# Side-chain swaps in a minibinder against a bacterial cupin

The target is a bacterial cupin.

Target sequence: MASDDVSNQVGSQLLFENDRVRVWDLRLAPGESTGQHRHSSDYFYVVIGDGELQGISADGTAKEPRQMQDGEVHFRTVNGEDTHAAVNTGDQSWRNIVVELKEPTA

Starting binder sequence: QKENYYELYFRLGPGREIFVVIMFNKEDRPTIYVRTIVPKGEKAEIIDEERNVKSYTPEEGEREHRRRLEEWRRRRQ

In silico complex, binder last:
Amino acid sequence: MASDDVSNQVGSQLLFENDRVRVWDLRLAPGESTGQHRHSSDYFYVVIGDGELQGISADGTAKEPRQMQDGEVHFRTVNGEDTHAAVNTGDQSWRNIVVELKEPTA
Amino acid sequence: QKENYYELYFRLGPGREIFVVIMFNKEDRPTIYVRTIVPKGEKAEIIDEERNVKSYTPEEGEREHRRRLEEWRRRRQ
């Protein structure tokens, strides 16, 4: 169950990909979760519309929900691999644009 | 033959646009410029090579981005 339950999809729809960047559109209805997913690269996201999101660690530990504002930019460093889920704990639809910064190919 | 400079533009609806520039250095650490237009106003942020995010007014952000872009171009020579 472990590795097969974790997706490499970090958003709802892939918008663009080349050898250095991968761009996703993430949309979650109120109460909806991404499910556990894996990041293998540094990434940032831009919040679209005010909302609230709660991170869930790989072991299932829920972090404090975080209220975020329209246009907020957040950067995340990934050392090797980071697995987590995100839950829309707000009462409005959640949306962000995620940009992954791929490692160069050898 | 690697391209180390990327511009991304998103038109997301009325009054909602995101413009992103990603500049990778030779050690694959990017500087990232994000210009965001939302109904409440316009903002600019830069994520530097040490992963610090700093917010700017749109005018100051554009000036700082241009300065960093010029430096990035010079280093590629």

Every structure and effect described here comes from a computed prediction of the interface, not from measurement.

## 1. V53Y

Q: Binder V53, on strand 5, only grazes target F75. What does the larger ring of V53Y do?

A: The modelled interface deteriorates sharply. No reliable binding arrangement emerges, perhaps because tyrosine needs more room than this spot offers.

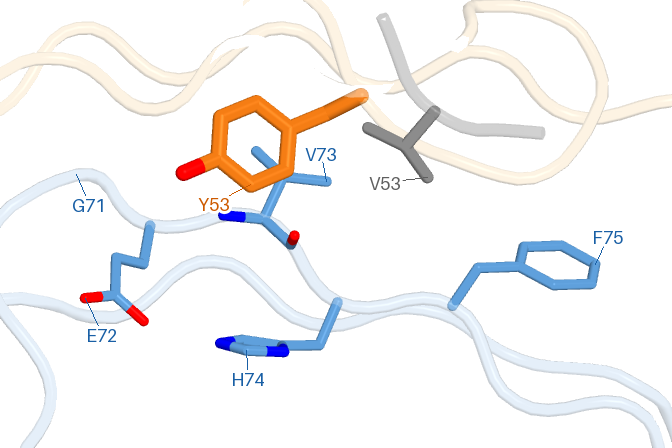
V53Y overlaid on the incumbent's pose, with the old side chain gray, the new one orange and target residues, including V73 and F75, blue. In every panel, a dashed line is a polar contact in that particular model; only those that persist from model to model count as bonds in the text.

## 2. I32P

Q: Binder I32, on strand 3, rests against target F44, F75 and L101. How does I32P fare?

A: It is computed to be strongly unfavorable, and the binder's placement becomes uncertain. Proline lacks a backbone amide hydrogen and probably disturbs both the strand and its hydrophobic packing.

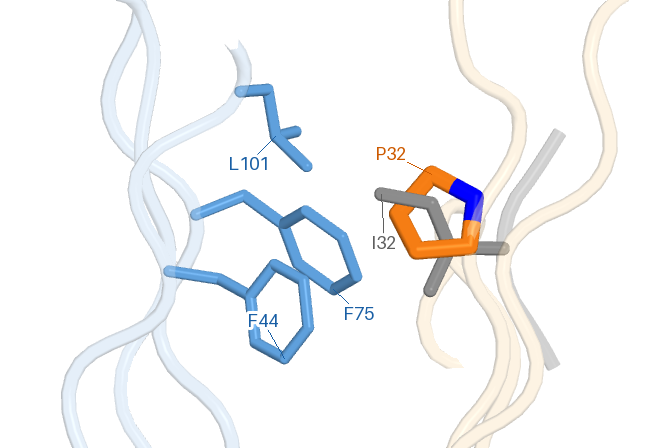
I32P beside target F44, F75 and L101.

## 3. F24I

Q: On strand 2, binder F24 touches target R20 and L101. What follows from F24I?

A: The modelled interface deteriorates greatly, leaving no dependable pose. Isoleucine is still hydrophobic, so the loss may reflect its shorter, branched shape.

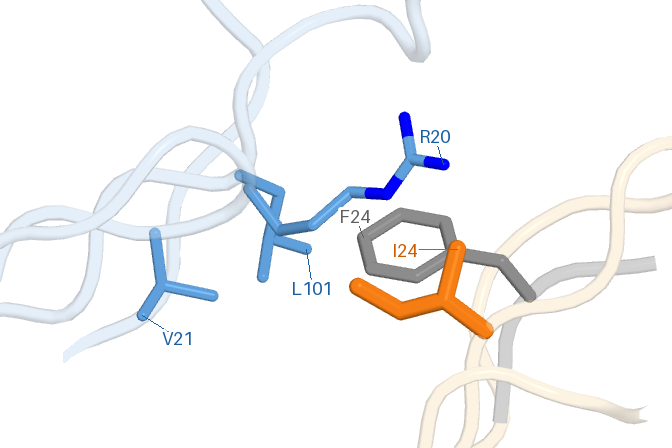
F24I with target R20, V21 and L101.

## 4. N4E

Q: Binder N4, in a loop, brushes target R20. What happens when N4E puts a negative charge nearby?

A: The swap is computed to be unfavorable. The binder cannot be placed with confidence, so contacts offer no explanation.

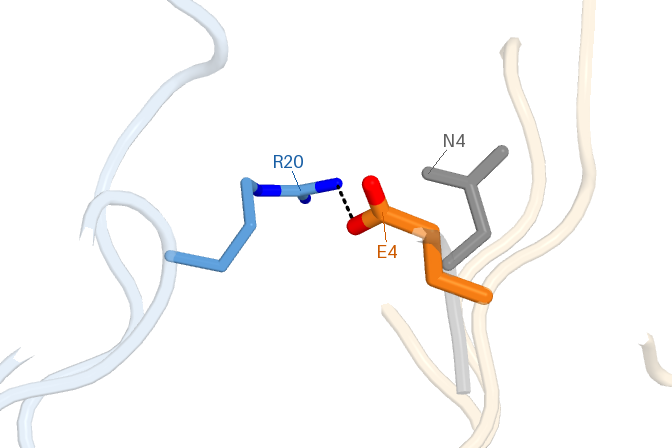
N4E near target R20.

## 5. I32F

Q: Binder I32 meets target F44, F75 and L101. How does I32F, adding a ring of its own, compare?

A: This design is computed to be highly unfavorable, with no settled pose. The patch probably selects for shape, and phenylalanine may be too bulky.

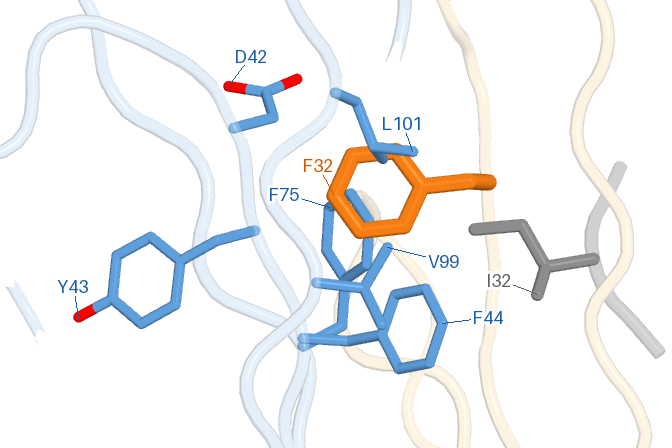
I32F overlaid on the incumbent's pose, near target F44, F75 and L101.

## 6. R51S

Q: Binder R51, on strand 5, forms a salt bridge with target D42, leans on F75 and T77, and hydrogen-bonds to T77. What does R51S do?

A: The modelled interface deteriorates, and the pose becomes doubtful. Short, neutral serine presumably cannot replace arginine's reach or charge.

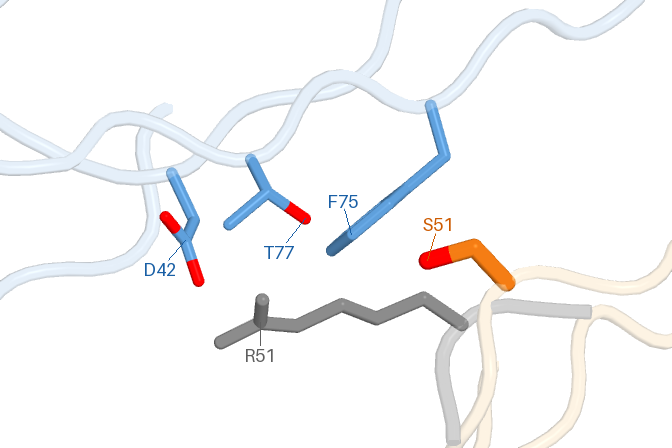
R51S with target D42, F75 and T77.

## 7. V38S

Q: Binder V38, in a loop, lies against target D70. What comes of V38S?

A: The modelled interface improves greatly, and this design replaces the start as the incumbent. S38 hydrogen-bonds to target D70, while binder V34 gains contact with target V46 and binder T36 with target G71. A hydroxyl likely suits the carboxylate better than valine's methyl groups do, and may let strand 3 settle closer.

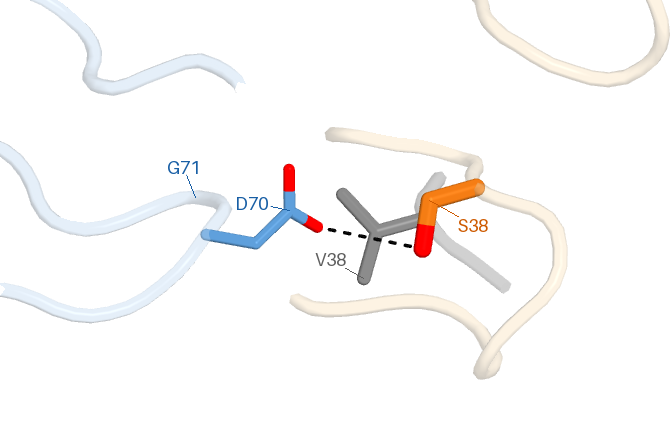
V38S beside target D70 and G71.

## 8. F24M

Q: In the incumbent, binder F24 rests on target R20. How does the flexible side chain of F24M fare?

A: It is computed to be very unfavorable, and no trustworthy pose results. A flat ring may lie against arginine in a way methionine cannot match.

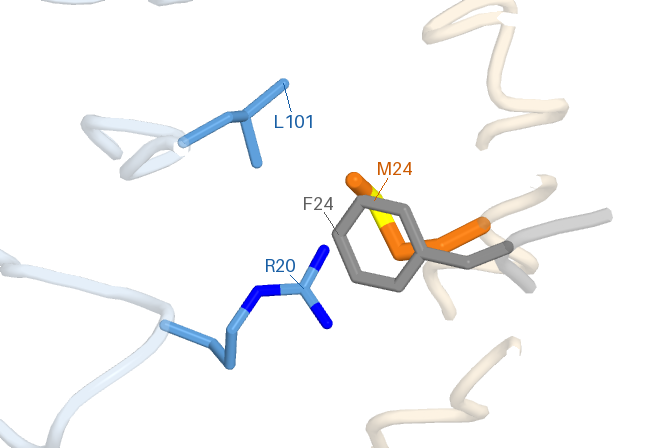
F24M with target R20 and L101.

## 9. S38D

Q: Binder S38 hydrogen-bonds to target D70. What is the effect of another polar residue, with S38D?

A: The modelled interface deteriorates severely. The pose is unresolved, but repulsion between two carboxylates and loss of the hydrogen-bond donor are plausible causes.

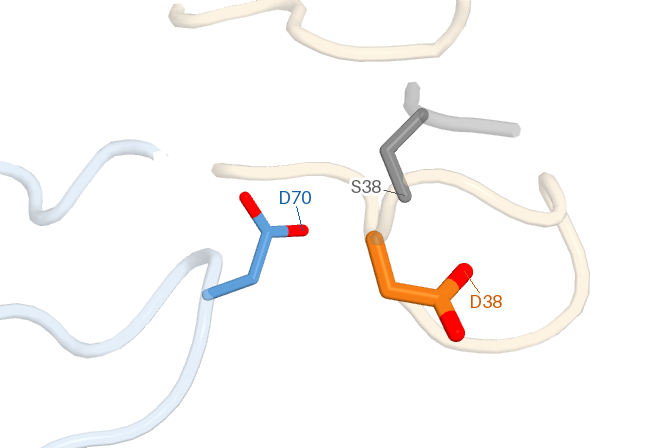
S38D overlaid on the incumbent's pose, beside target D70.

## 10. F24E

Q: Binder F24 contacts the positively charged target R20. What if F24E supplies the opposite charge?

A: The swap is computed to be strongly unfavorable. E24 does form a salt bridge with target R20, as does binder R29 with target D42. However, binder F10 loses target L15, and binder D28 loses target R20 and P104. The new charge pairs apparently cannot make up for the lost packing.

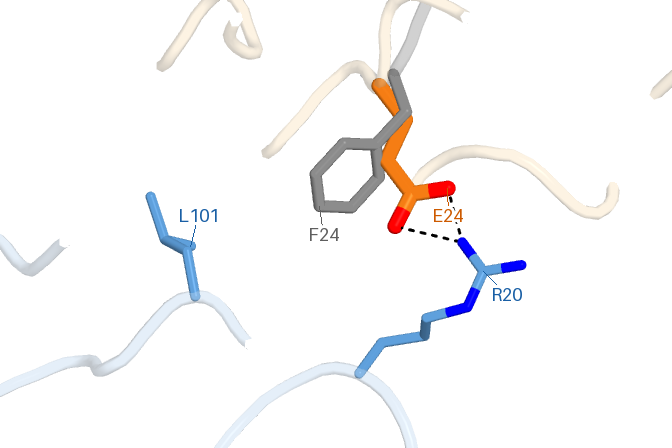
F24E with target R20 and L101.

## 11. I18L

Q: Binder I18, on strand 2, sits against target V46 and I48. What does moving its branch point with I18L do?

A: The swap is computed to be favorable, making V38S/I18L the incumbent. L18 keeps target V46 and trades I48 for I97. Binder L8 and F10 both gain target F16, while giving up target V99 and I97, respectively. Leucine's shape seems to let this hydrophobic cluster repack more comfortably.

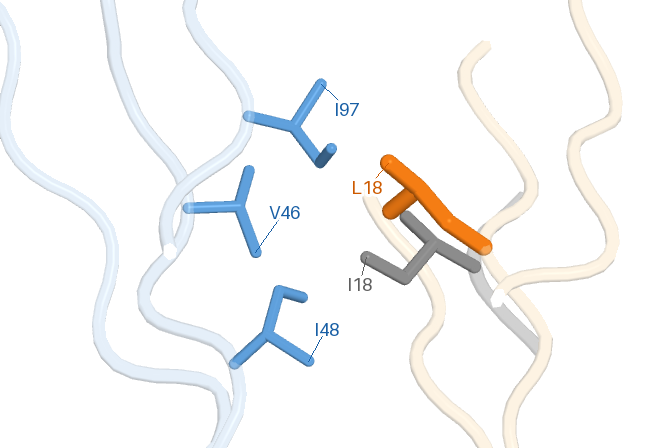
I18L among target V46, I48 and I97.

## 12. F24M

Q: Binder F24 still touches target R20. How does F24M behave with binder L18 in place?

A: The modelled interface deteriorates, though less steeply than in design 8. M24 keeps contact with target R20 and binder E45 gains a hydrogen bond to the backbone of target V73, but binder F10 loses target F16. Methionine again seems an incomplete substitute for a ring.

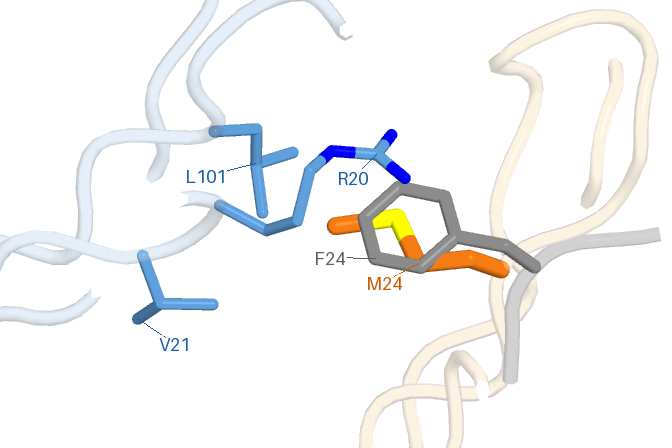
F24M with target R20, V21 and L101.

## 13. L12R

Q: Binder L12, on strand 1, nestles against target I48, R95 and I97, and its backbone hydrogen-bonds to R95. What does L12R bring?

A: A large deterioration of the modelled interface follows, with no reliable placement. Arginine probably brings charge into a hydrophobic contact, and target R95 may repel it.

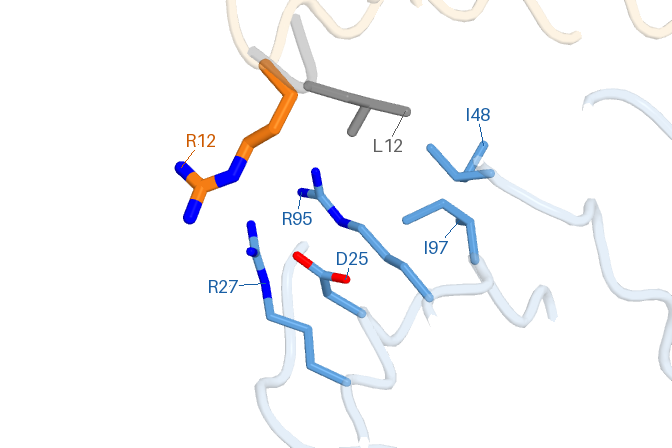
L12R overlaid on the incumbent's pose, near target I48, R95 and I97.

## 14. F10S

Q: Binder F10, also on strand 1, covers target L15, F16 and V23. How does F10S fare?

A: It is computed to be highly unfavorable. S10 makes no lasting contact with the target, probably because it is too small and polar for this nonpolar patch.

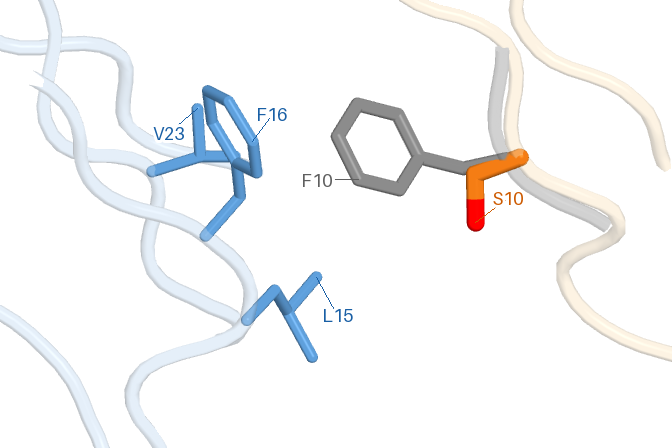
F10S with target L15, F16 and V23.

## 15. D28N

Q: Binder D28, on strand 3, forms a salt bridge with target R20 and touches target P104. What happens when D28N removes the charge?

A: The modelled interface scores about the same, and the incumbent stays. N28 retains target P104 without the salt bridge, suggesting that this charge pair contributes little.

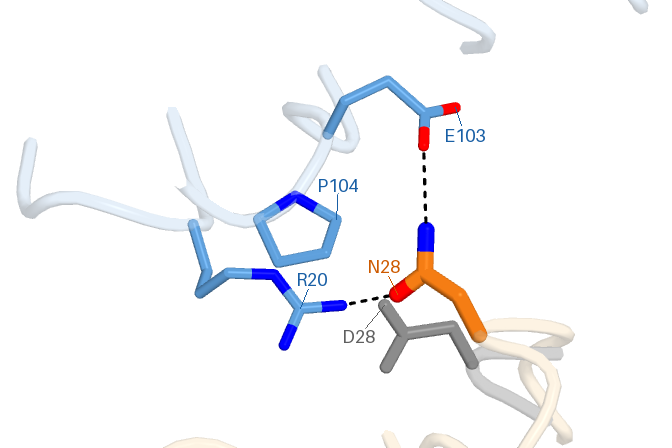
D28N near target R20, E103 and P104.

## 16. L12Q

Q: Binder L12 contacts target I48, R95 and I97. What about an uncharged polar residue, with L12Q?

A: The modelled interface deteriorates sharply, and the pose is uncertain. Since glutamine and arginine both fare poorly, losing leucine's nonpolar packing is a likelier cause than charge alone.

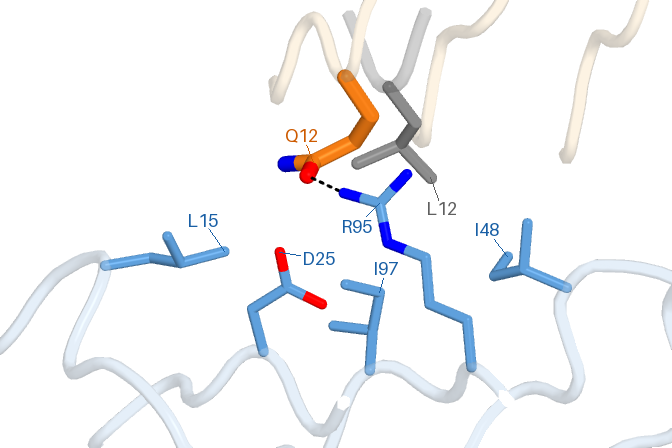
L12Q beside target I48, R95 and I97.

## 17. F24W

Q: Binder F24 lies against target R20. What does the larger side chain of F24W do?

A: The swap is computed to be roughly neutral and is not carried forward. W24 touches target R20 and V21, and binder Y6 gains packing and a hydrogen bond with target N18, while binder I22 loses target L101. Of the replacements tried here, only tryptophan matches phenylalanine, which points to a preference for an aromatic face.

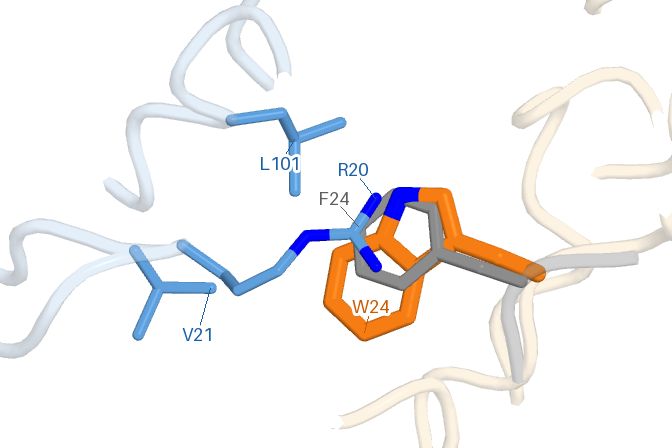
F24W with target R20, V21 and L101.

## 18. L18Y

Q: Binder L18 meets target V46 and I97. How does L18Y compare?

A: It is computed to be strongly unfavorable, with no convincing pose. Tyrosine may be too large, or its hydroxyl too polar, for this aliphatic site.

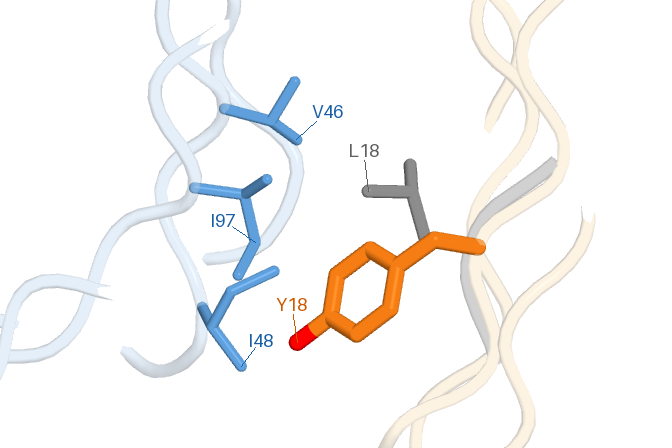
L18Y overlaid on the incumbent's pose, with target V46, I48 and I97.

## What this target wants from a binder

The best design overall is V38S/I18L, whose interface is confidently predicted and computed to be far more favorable than the start's.

Final binder sequence: QKENYYELYFRLGPGRELFVVIMFNKEDRPTIYVRTISPKGEKAEIIDEERNVKSYTPEEGEREHRRRLEEWRRRRQ

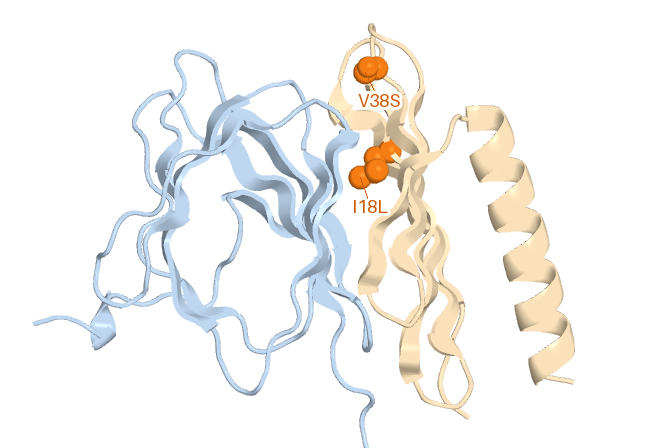
The whole final complex, with the target pale blue, the binder pale orange and the side chains changed by V38S/I18L as orange spheres.

The predictions favor well-fitted hydrophobic side chains laid across the target's strands. Binder F10 covers target L15, F16 and V23; binder L12 meets target I48, R95 and I97; binder L18 meets target V46 and I97; and binder I32 sits on target F44 and F75.

Around that core, they favor an aromatic ring at binder position 24 against target R20, a small hydrogen-bond donor at position 38 for target D70, and arginine at position 51 reaching target D42, F75 and T77. The charge at binder position 28 appears dispensable.

On the binder, they disfavor polar replacements at positions 10 and 12, bulky rings at 18, 32 and 53, proline at 32, non-aromatic residues at 24, and acidic residues at 4 and 38. A new salt bridge is not enough in itself: at position 24, the predictions prefer the ring.